The target is a nucleotidyl transferase of the AbiEii/AbiGii toxin family.

Target sequence: MRITPTTSLQELAAMVSETLESHGILATLSGGAAVSLYTSNRYMSEDLDFVTGALVKELAAALQPLGFTHSGRPRMSVFTHPSTTWYLEFPPSPISFGSRYISPDQCVLMPTRLGNIRIISPTHSVMDRLIAAAVWKEPQSMEQAVMVAESQADRIDWPDLQRWILEEGIADDRHIQLFFSRLNGNKRVGPP

Starting binder sequence: MKLSELYDLAEKELKEYKERNGDVDYDEDFDIIYDELKKLVEENPNFSAGHISQAIWNVFKKK

Computed backbone of the complex, before any changes:
Amino acid sequence: MRITPTTSLQELAAMVSETLESHGILATLSGGAAVSLYTSNRYMSEDLDFVTGALVKELAAALQPLGFTHSGRPRMSVFTHPSTTWYLEFPPSPISFGSRYISPDQCVLMPTRLGNIRIISPTHSVMDRLIAAAVWKEPQSMEQAVMVAESQADRIDWPDLQRWILEEGIADDRHIQLFFSRLNGNKRVGPP
Amino acid sequence: MKLSELYDLAEKELKEYKERNGDVDYDEDFDIIYDELKKLVEENPNFSAGHISQAIWNVFKKK
């Protein structure tokens, strides 16, 4: 399968995820691209963030046959492709949301026509975006959390999300309060 | 110390490093900045190596 200018974000994520898995590399899609997939592109990410413990050399070897080129940066590894504007990033492992760490077996396999995408769960996607808003000073990420919660309402583990917010000590953060305020206007979404 | 304060501290350390050295590069200077930040939060057992690394990443990525 060739990557072309018409390759969708979902197709690209599947091709990358399957290629990495075929090389014994366990990588989990997170960040804005996970939001894009869970919201049917209501939000559109510019990159794909895969969390992995693999070395840069291992990633480069696996991804080169797809046509990806490594930036040459050993720590802030960015991979680009001449036929698409999306780029790949590999943020530091492990997968975490503040003090909450998860293993790849707590992640979801999203089936697609081109294979499976290993991706954080909808609940974890909400946690990820709320941490970005409350901790990493990315306020736009709160809106992304709302979009995921609205799109995936019946798949959100609301008791676990609320427990995590208390454990992280972020219940009084304005972004967390605004997140629930935005959901309160939609009776189909939010805690029981 | 809250995790958001770790981000602020990482921003400050990166800025001070740049002032001392003329520039800063994530790939070349990560270990130095990491070690400096680790010392500053040493009395805060709730911050892991992962938290420190994430803070540095997020400060650099935001640029």

All structures and binding outcomes described here are computed predictions, not measurements.

## Step 1: Ser48Thr, Asn58Tyr and Lys63Leu

The binder's loop residue Ser48 hydrogen-bonds to target Tyr101, Asn58 in helix 3 lies against target Trp136, and the terminal Lys63 has no steady partner. What do Ser48Thr, Asn58Tyr and Lys63Leu do together?

The trio is predicted to be advantageous and gives the new parent sequence. Thr48 keeps the hydrogen bond, Tyr58 spreads over the target's Ala132, Trp136 and Glu138, and Leu63 rests on target Arg75, with a backbone hydrogen bond to it. Covering more surface may help, but no single change can be credited.

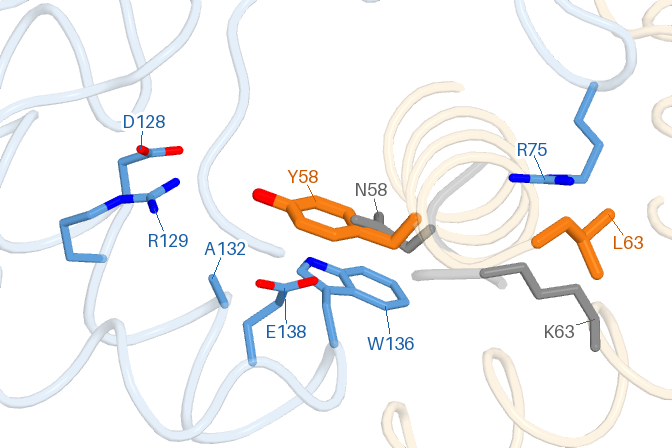
Asn58Tyr and Lys63Leu near target Arg75, Ala132, Trp136 and Glu138, with old side chains gray, new ones orange and target residues blue. The close-ups each come from a single predicted structure, whose polar contacts are dashed; the text counts only contacts that most of the models share.

## Step 2: Phe60Tyr

Phe60, in the binder's helix 3, leans on target Arg75. How does Phe60Tyr, which adds a hydroxyl, fare?

The predicted effect is negative, so Phe60 stays. Tyrosine still meets Arg75, but binder residues Tyr26 and Leu63 lose contacts with that arginine. The hydroxyl may unsettle the packing around this target loop.

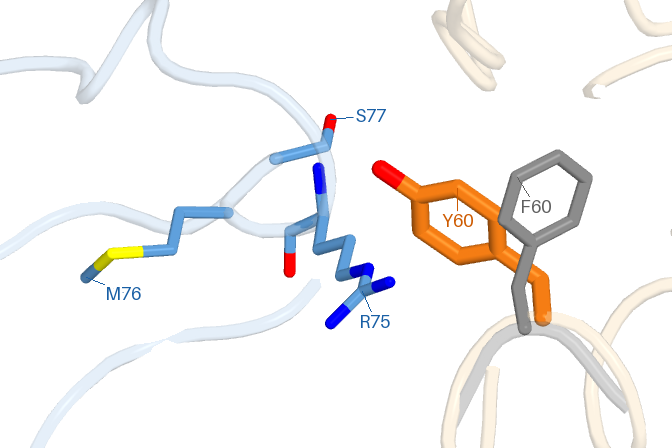
Phe60Tyr beside target Arg75, Met76 and Ser77.

## Step 3: Leu3His

Leu3, in binder helix 1, touches target Val135. What follows from Leu3His?

It comes out behind in the prediction and is dropped. Histidine still reaches Val135, but binder His51 loses a hydrogen bond to the backbone of target Ser99. A polar ring probably suits the nonpolar valine less well than leucine does.

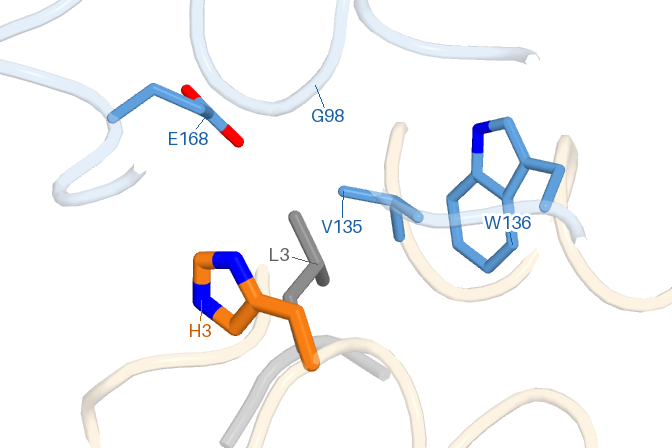
Leu3His with target Gly98, Val135, Trp136 and Glu168.

## Step 4: Leu3Ile, Tyr7Lys and Gly50Met

In the binder, Leu3 contacts target Val135, Tyr7 in helix 1 lies against target Trp136 and Lys137, and Gly50 in helix 3 hydrogen-bonds through its backbone to target Tyr101. What happens with Leu3Ile, Tyr7Lys and Gly50Met?

The set is predicted to be severely damaging and is discarded. No reliable bound arrangement emerges. Lys7 could repel Lys137, and Met50 could crowd Tyr101, but this step cannot separate the causes.

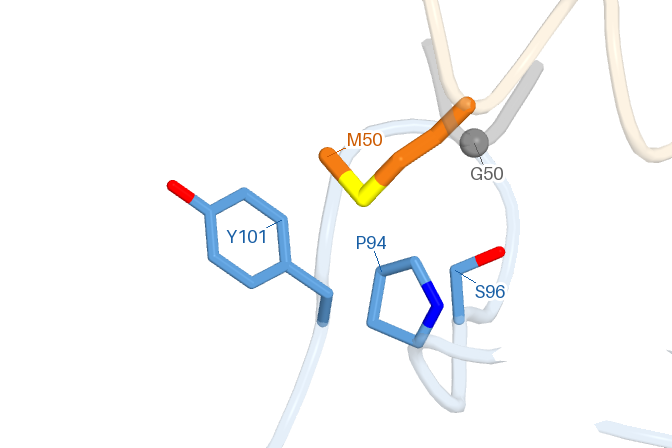
Gly50Met near target Pro94, Ser96 and Tyr101.

## Step 5: Gly50Ser

With the binder's Gly50 backbone bonded to target Tyr101, what is the effect of Gly50Ser alone?

The predicted effect is strongly negative, and glycine remains. Again the complex cannot be modelled with confidence. This close approach may leave no room for even a small side chain, which could also account for step 4.

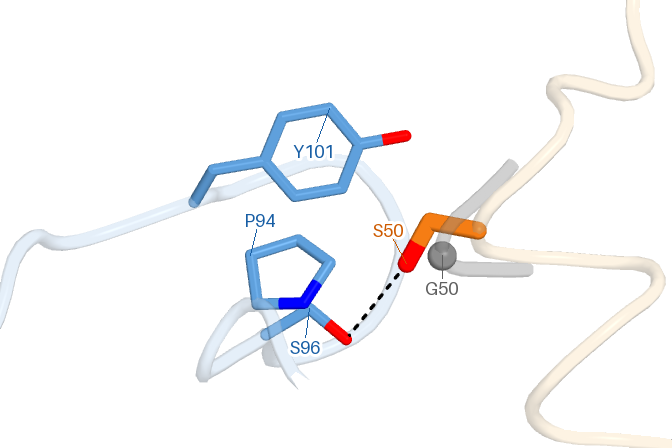
Gly50Ser near target Pro94, Ser96 and Tyr101.

## Step 6: Tyr34Phe

Tyr34, in binder helix 2, makes no lasting contact with the target. Does Tyr34Phe matter?

It comes out ahead in the prediction and joins the parent sequence. Phe34 does not touch the target either. Elsewhere, binder His51 and Gln54 gain hydrogen bonds to target Ser99 and Ser96, while Leu63 slips off target Arg75. Any benefit is presumably indirect, perhaps through how the binder's helices sit together.

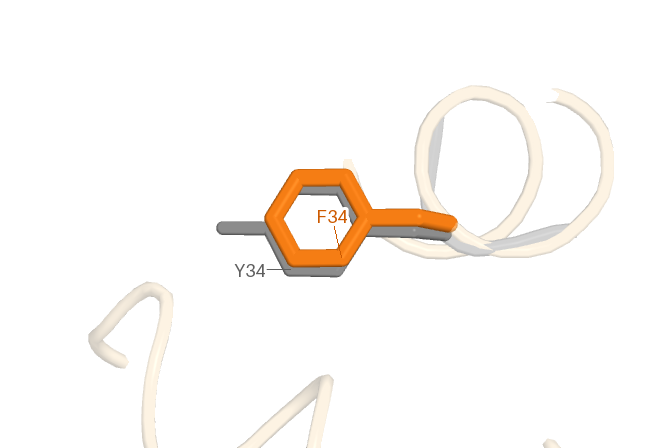
Tyr34Phe, with no target residue close enough to draw.

## Step 7: Leu3Ala, Asp8Asn and Phe60Lys

Binder Leu3 now touches target Val135 and Trp136, Asp8 in helix 1 forms a salt bridge with target Lys137, and Phe60 covers target Arg75 and Met76. How do Leu3Ala, Asp8Asn and Phe60Lys fare as a group?

They are predicted to be damaging, and none is kept. Ala3 retains only Val135, Asn8 replaces the salt bridge with a hydrogen bond, and Lys60 retains only Met76. Reduced nonpolar packing and a positive charge near Arg75 are plausible costs, though neither is isolated here.

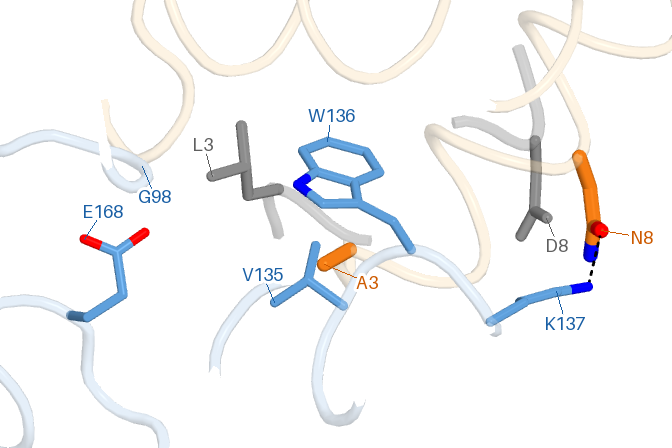
Leu3Ala and Asp8Asn near target Val135, Trp136 and Lys137.

## Step 8: Val59Ala

Val59, in binder helix 3, has no steady target partner. What does shortening it with Val59Ala do?

The design falls far behind in the prediction, so valine stays. Ala59 also makes no steady contact, while binder Leu3 loses target Trp136 and binder Tyr7 shifts from target Lys137 to Val135. These shifts hardly explain so large an effect; valine may support the binder's own fold.

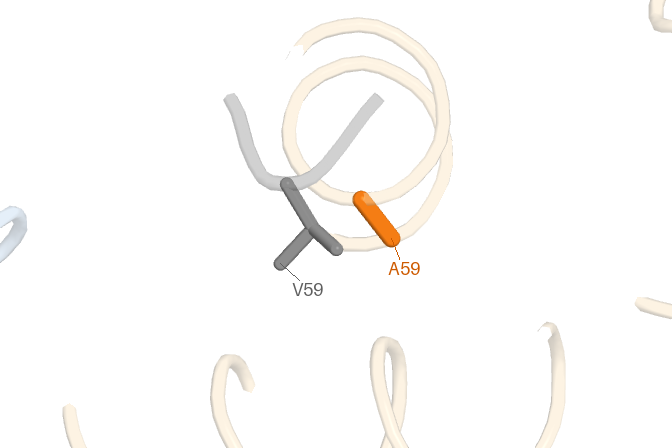
Val59Ala, with no target residue near enough to show.

## Step 9: Phe60Trp

Binder Phe60 rests on target Arg75 and Met76. What comes of the larger ring in Phe60Trp?

The change is predicted to be highly damaging and is set aside. No trustworthy placement of the binder results. Together with step 2, this suggests that the site has little room for anything larger than phenylalanine.

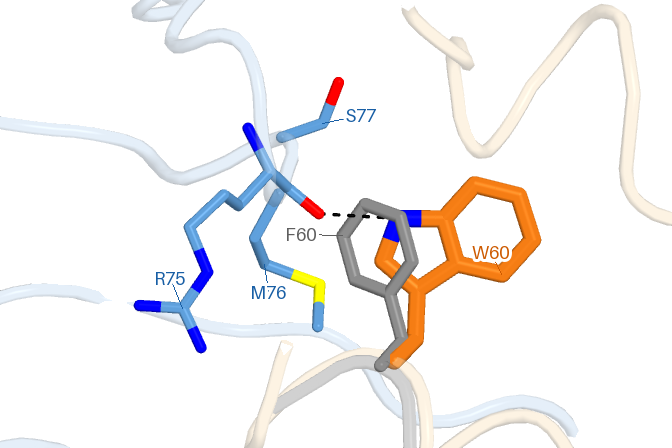
Phe60Trp beside target Arg75, Met76 and Ser77.

## Step 10: Gln54Met

Gln54, in binder helix 3, hydrogen-bonds to target Ser96 and lies against target Trp136. What is the result of Gln54Met?

The predicted effect is positive, and Met54 is carried forward. It gives up the hydrogen bond but contacts both Pro92 and Trp136 of the target. A flexible nonpolar chain probably suits these two rings better than an amide does.

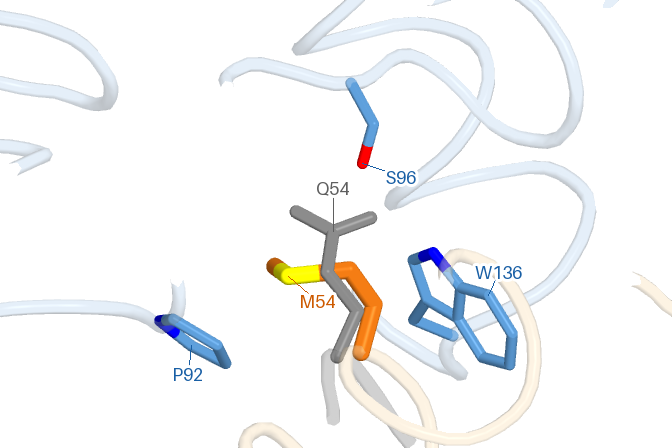
Gln54Met among target Pro92, Ser96 and Trp136.

## Step 11: Phe47Ile

Phe47, in the binder loop before helix 3, has no persistent target contact. How does Phe47Ile compare?

It is predicted to be advantageous and enters the parent sequence. Ile47 has no steady target partner either, so contacts do not explain the gain. It may fit better within the binder itself.

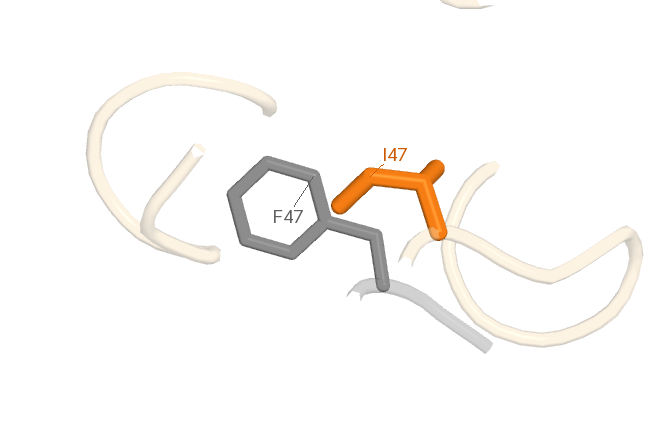
Phe47Ile, with no target residue in drawing range.

## Step 12: Tyr58Asn

Binder Tyr58 spans target Ala132, Trp136 and Glu138. What happens when Tyr58Asn restores the starting residue?

The reversal is predicted to be tolerated, with no clear gain, so Tyr58 stays. Asn58 touches only Trp136, but binder Trp57 picks up target Glu89 and Phe90, which may compensate. Tyrosine's wider reach appears dispensable in this parent sequence.

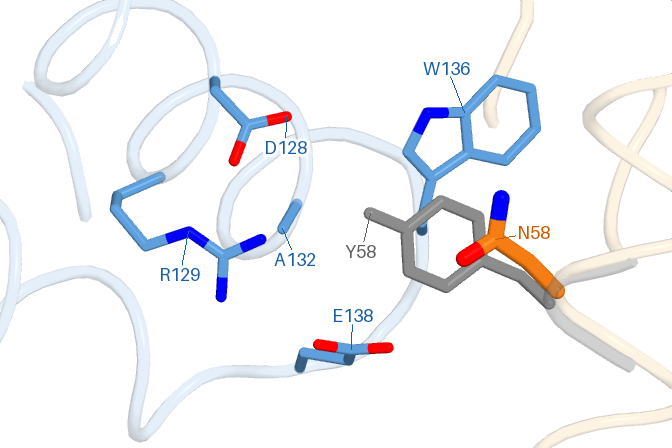
Tyr58Asn near target Ala132, Trp136 and Glu138.

## Step 13: Ala55Arg

Ala55, in binder helix 3, sits against target Trp136. What does Ala55Arg bring?

Its predicted effect is sharply negative, and alanine is retained. The modelling finds no convincing bound position. A long, charged side chain probably cannot fit where a methyl group meets the tryptophan.

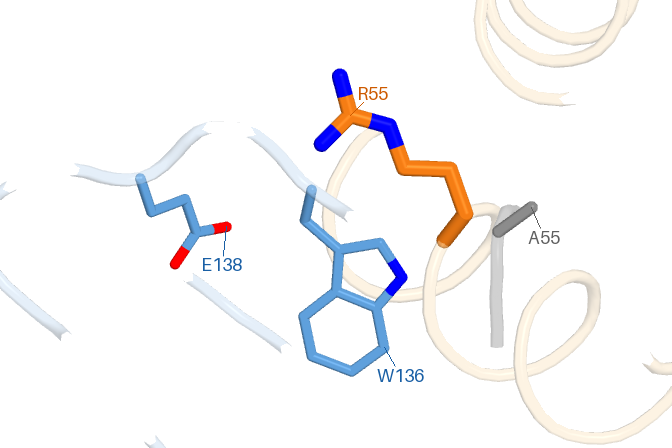
Ala55Arg with target Trp136 and Glu138.

## Step 14: Ser53Arg

Ser53, also in binder helix 3, touches target Pro92. How does Ser53Arg turn out?

It comes out about level in the prediction and is not adopted. Arg53 keeps the contact with Pro92. This position probably has open space for a long side chain, but offers the charge no partner.

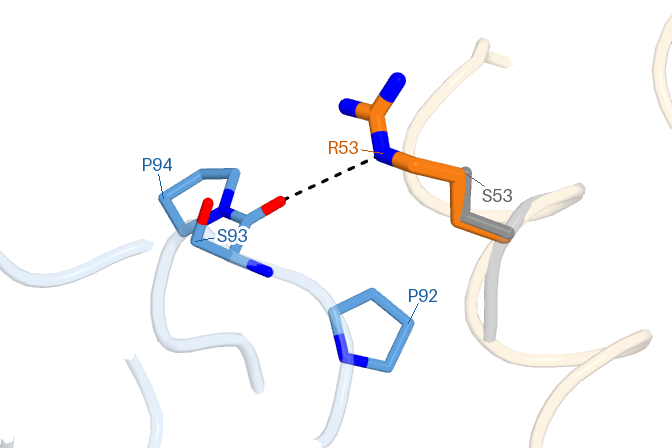
Ser53Arg beside target Pro92, Ser93 and Pro94.

## Step 15: Asp8Ser

Binder Asp8 pairs with target Lys137 in a salt bridge. What does Asp8Ser do?

The change is predicted to be tolerated, and the parent sequence stands. Ser8 has no steady target contact, so the bridge seems to contribute little, as is common for solvent-exposed charge pairs. This hints that the cost in step 7 lay with Leu3Ala, Phe60Lys or both.

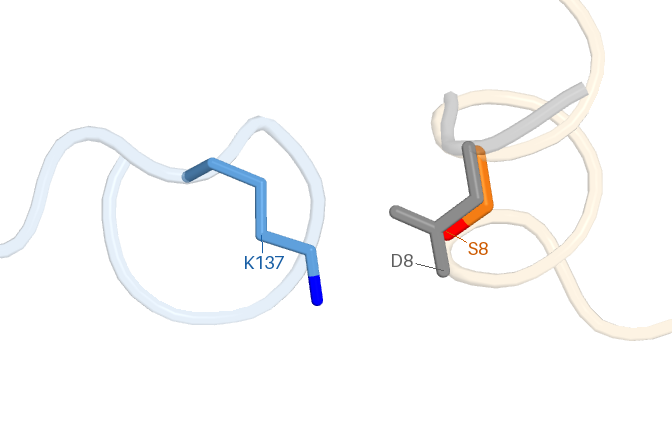
Asp8Ser near target Lys137.

## What the predictions favor

The best design carries Tyr34Phe, Phe47Ile, Ser48Thr, Gln54Met, Asn58Tyr and Lys63Leu. It comes out far ahead of the start in the prediction, with a confidently modelled interface.

Final binder sequence: MKLSELYDLAEKELKEYKERNGDVDYDEDFDIIFDELKKLVEENPNITAGHISMAIWYVFKKL

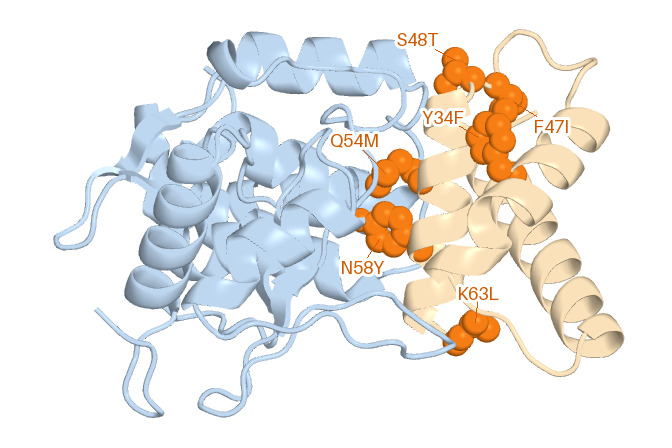
The final complex, with the target pale blue, the binder pale orange and side chains that differ from the start as orange spheres.

The predictions favor largely nonpolar cover for target Trp136 and its neighbors, supplied by binder Leu3, Tyr7, Met54 and the small Ala55. They favor glycine at binder position 50, beside target Tyr101, and phenylalanine at 60, against target Arg75. Away from the interface, Phe34, Ile47 and Val59 are preferred.

Other binder contacts persist without having been tested alone. Trp57 lies on target Met76, Pro91 and Pro92, His51 hydrogen-bonds to the target's Gly98–Ser99 loop, and Lys61 forms salt bridges with target Asp47 and Glu89.

Binder positions 8, 53 and 58 are predicted to allow some variety. The changes to avoid are a side chain at 50, a bulky charged residue at 55, a larger ring at 60, histidine at 3 and alanine at 59.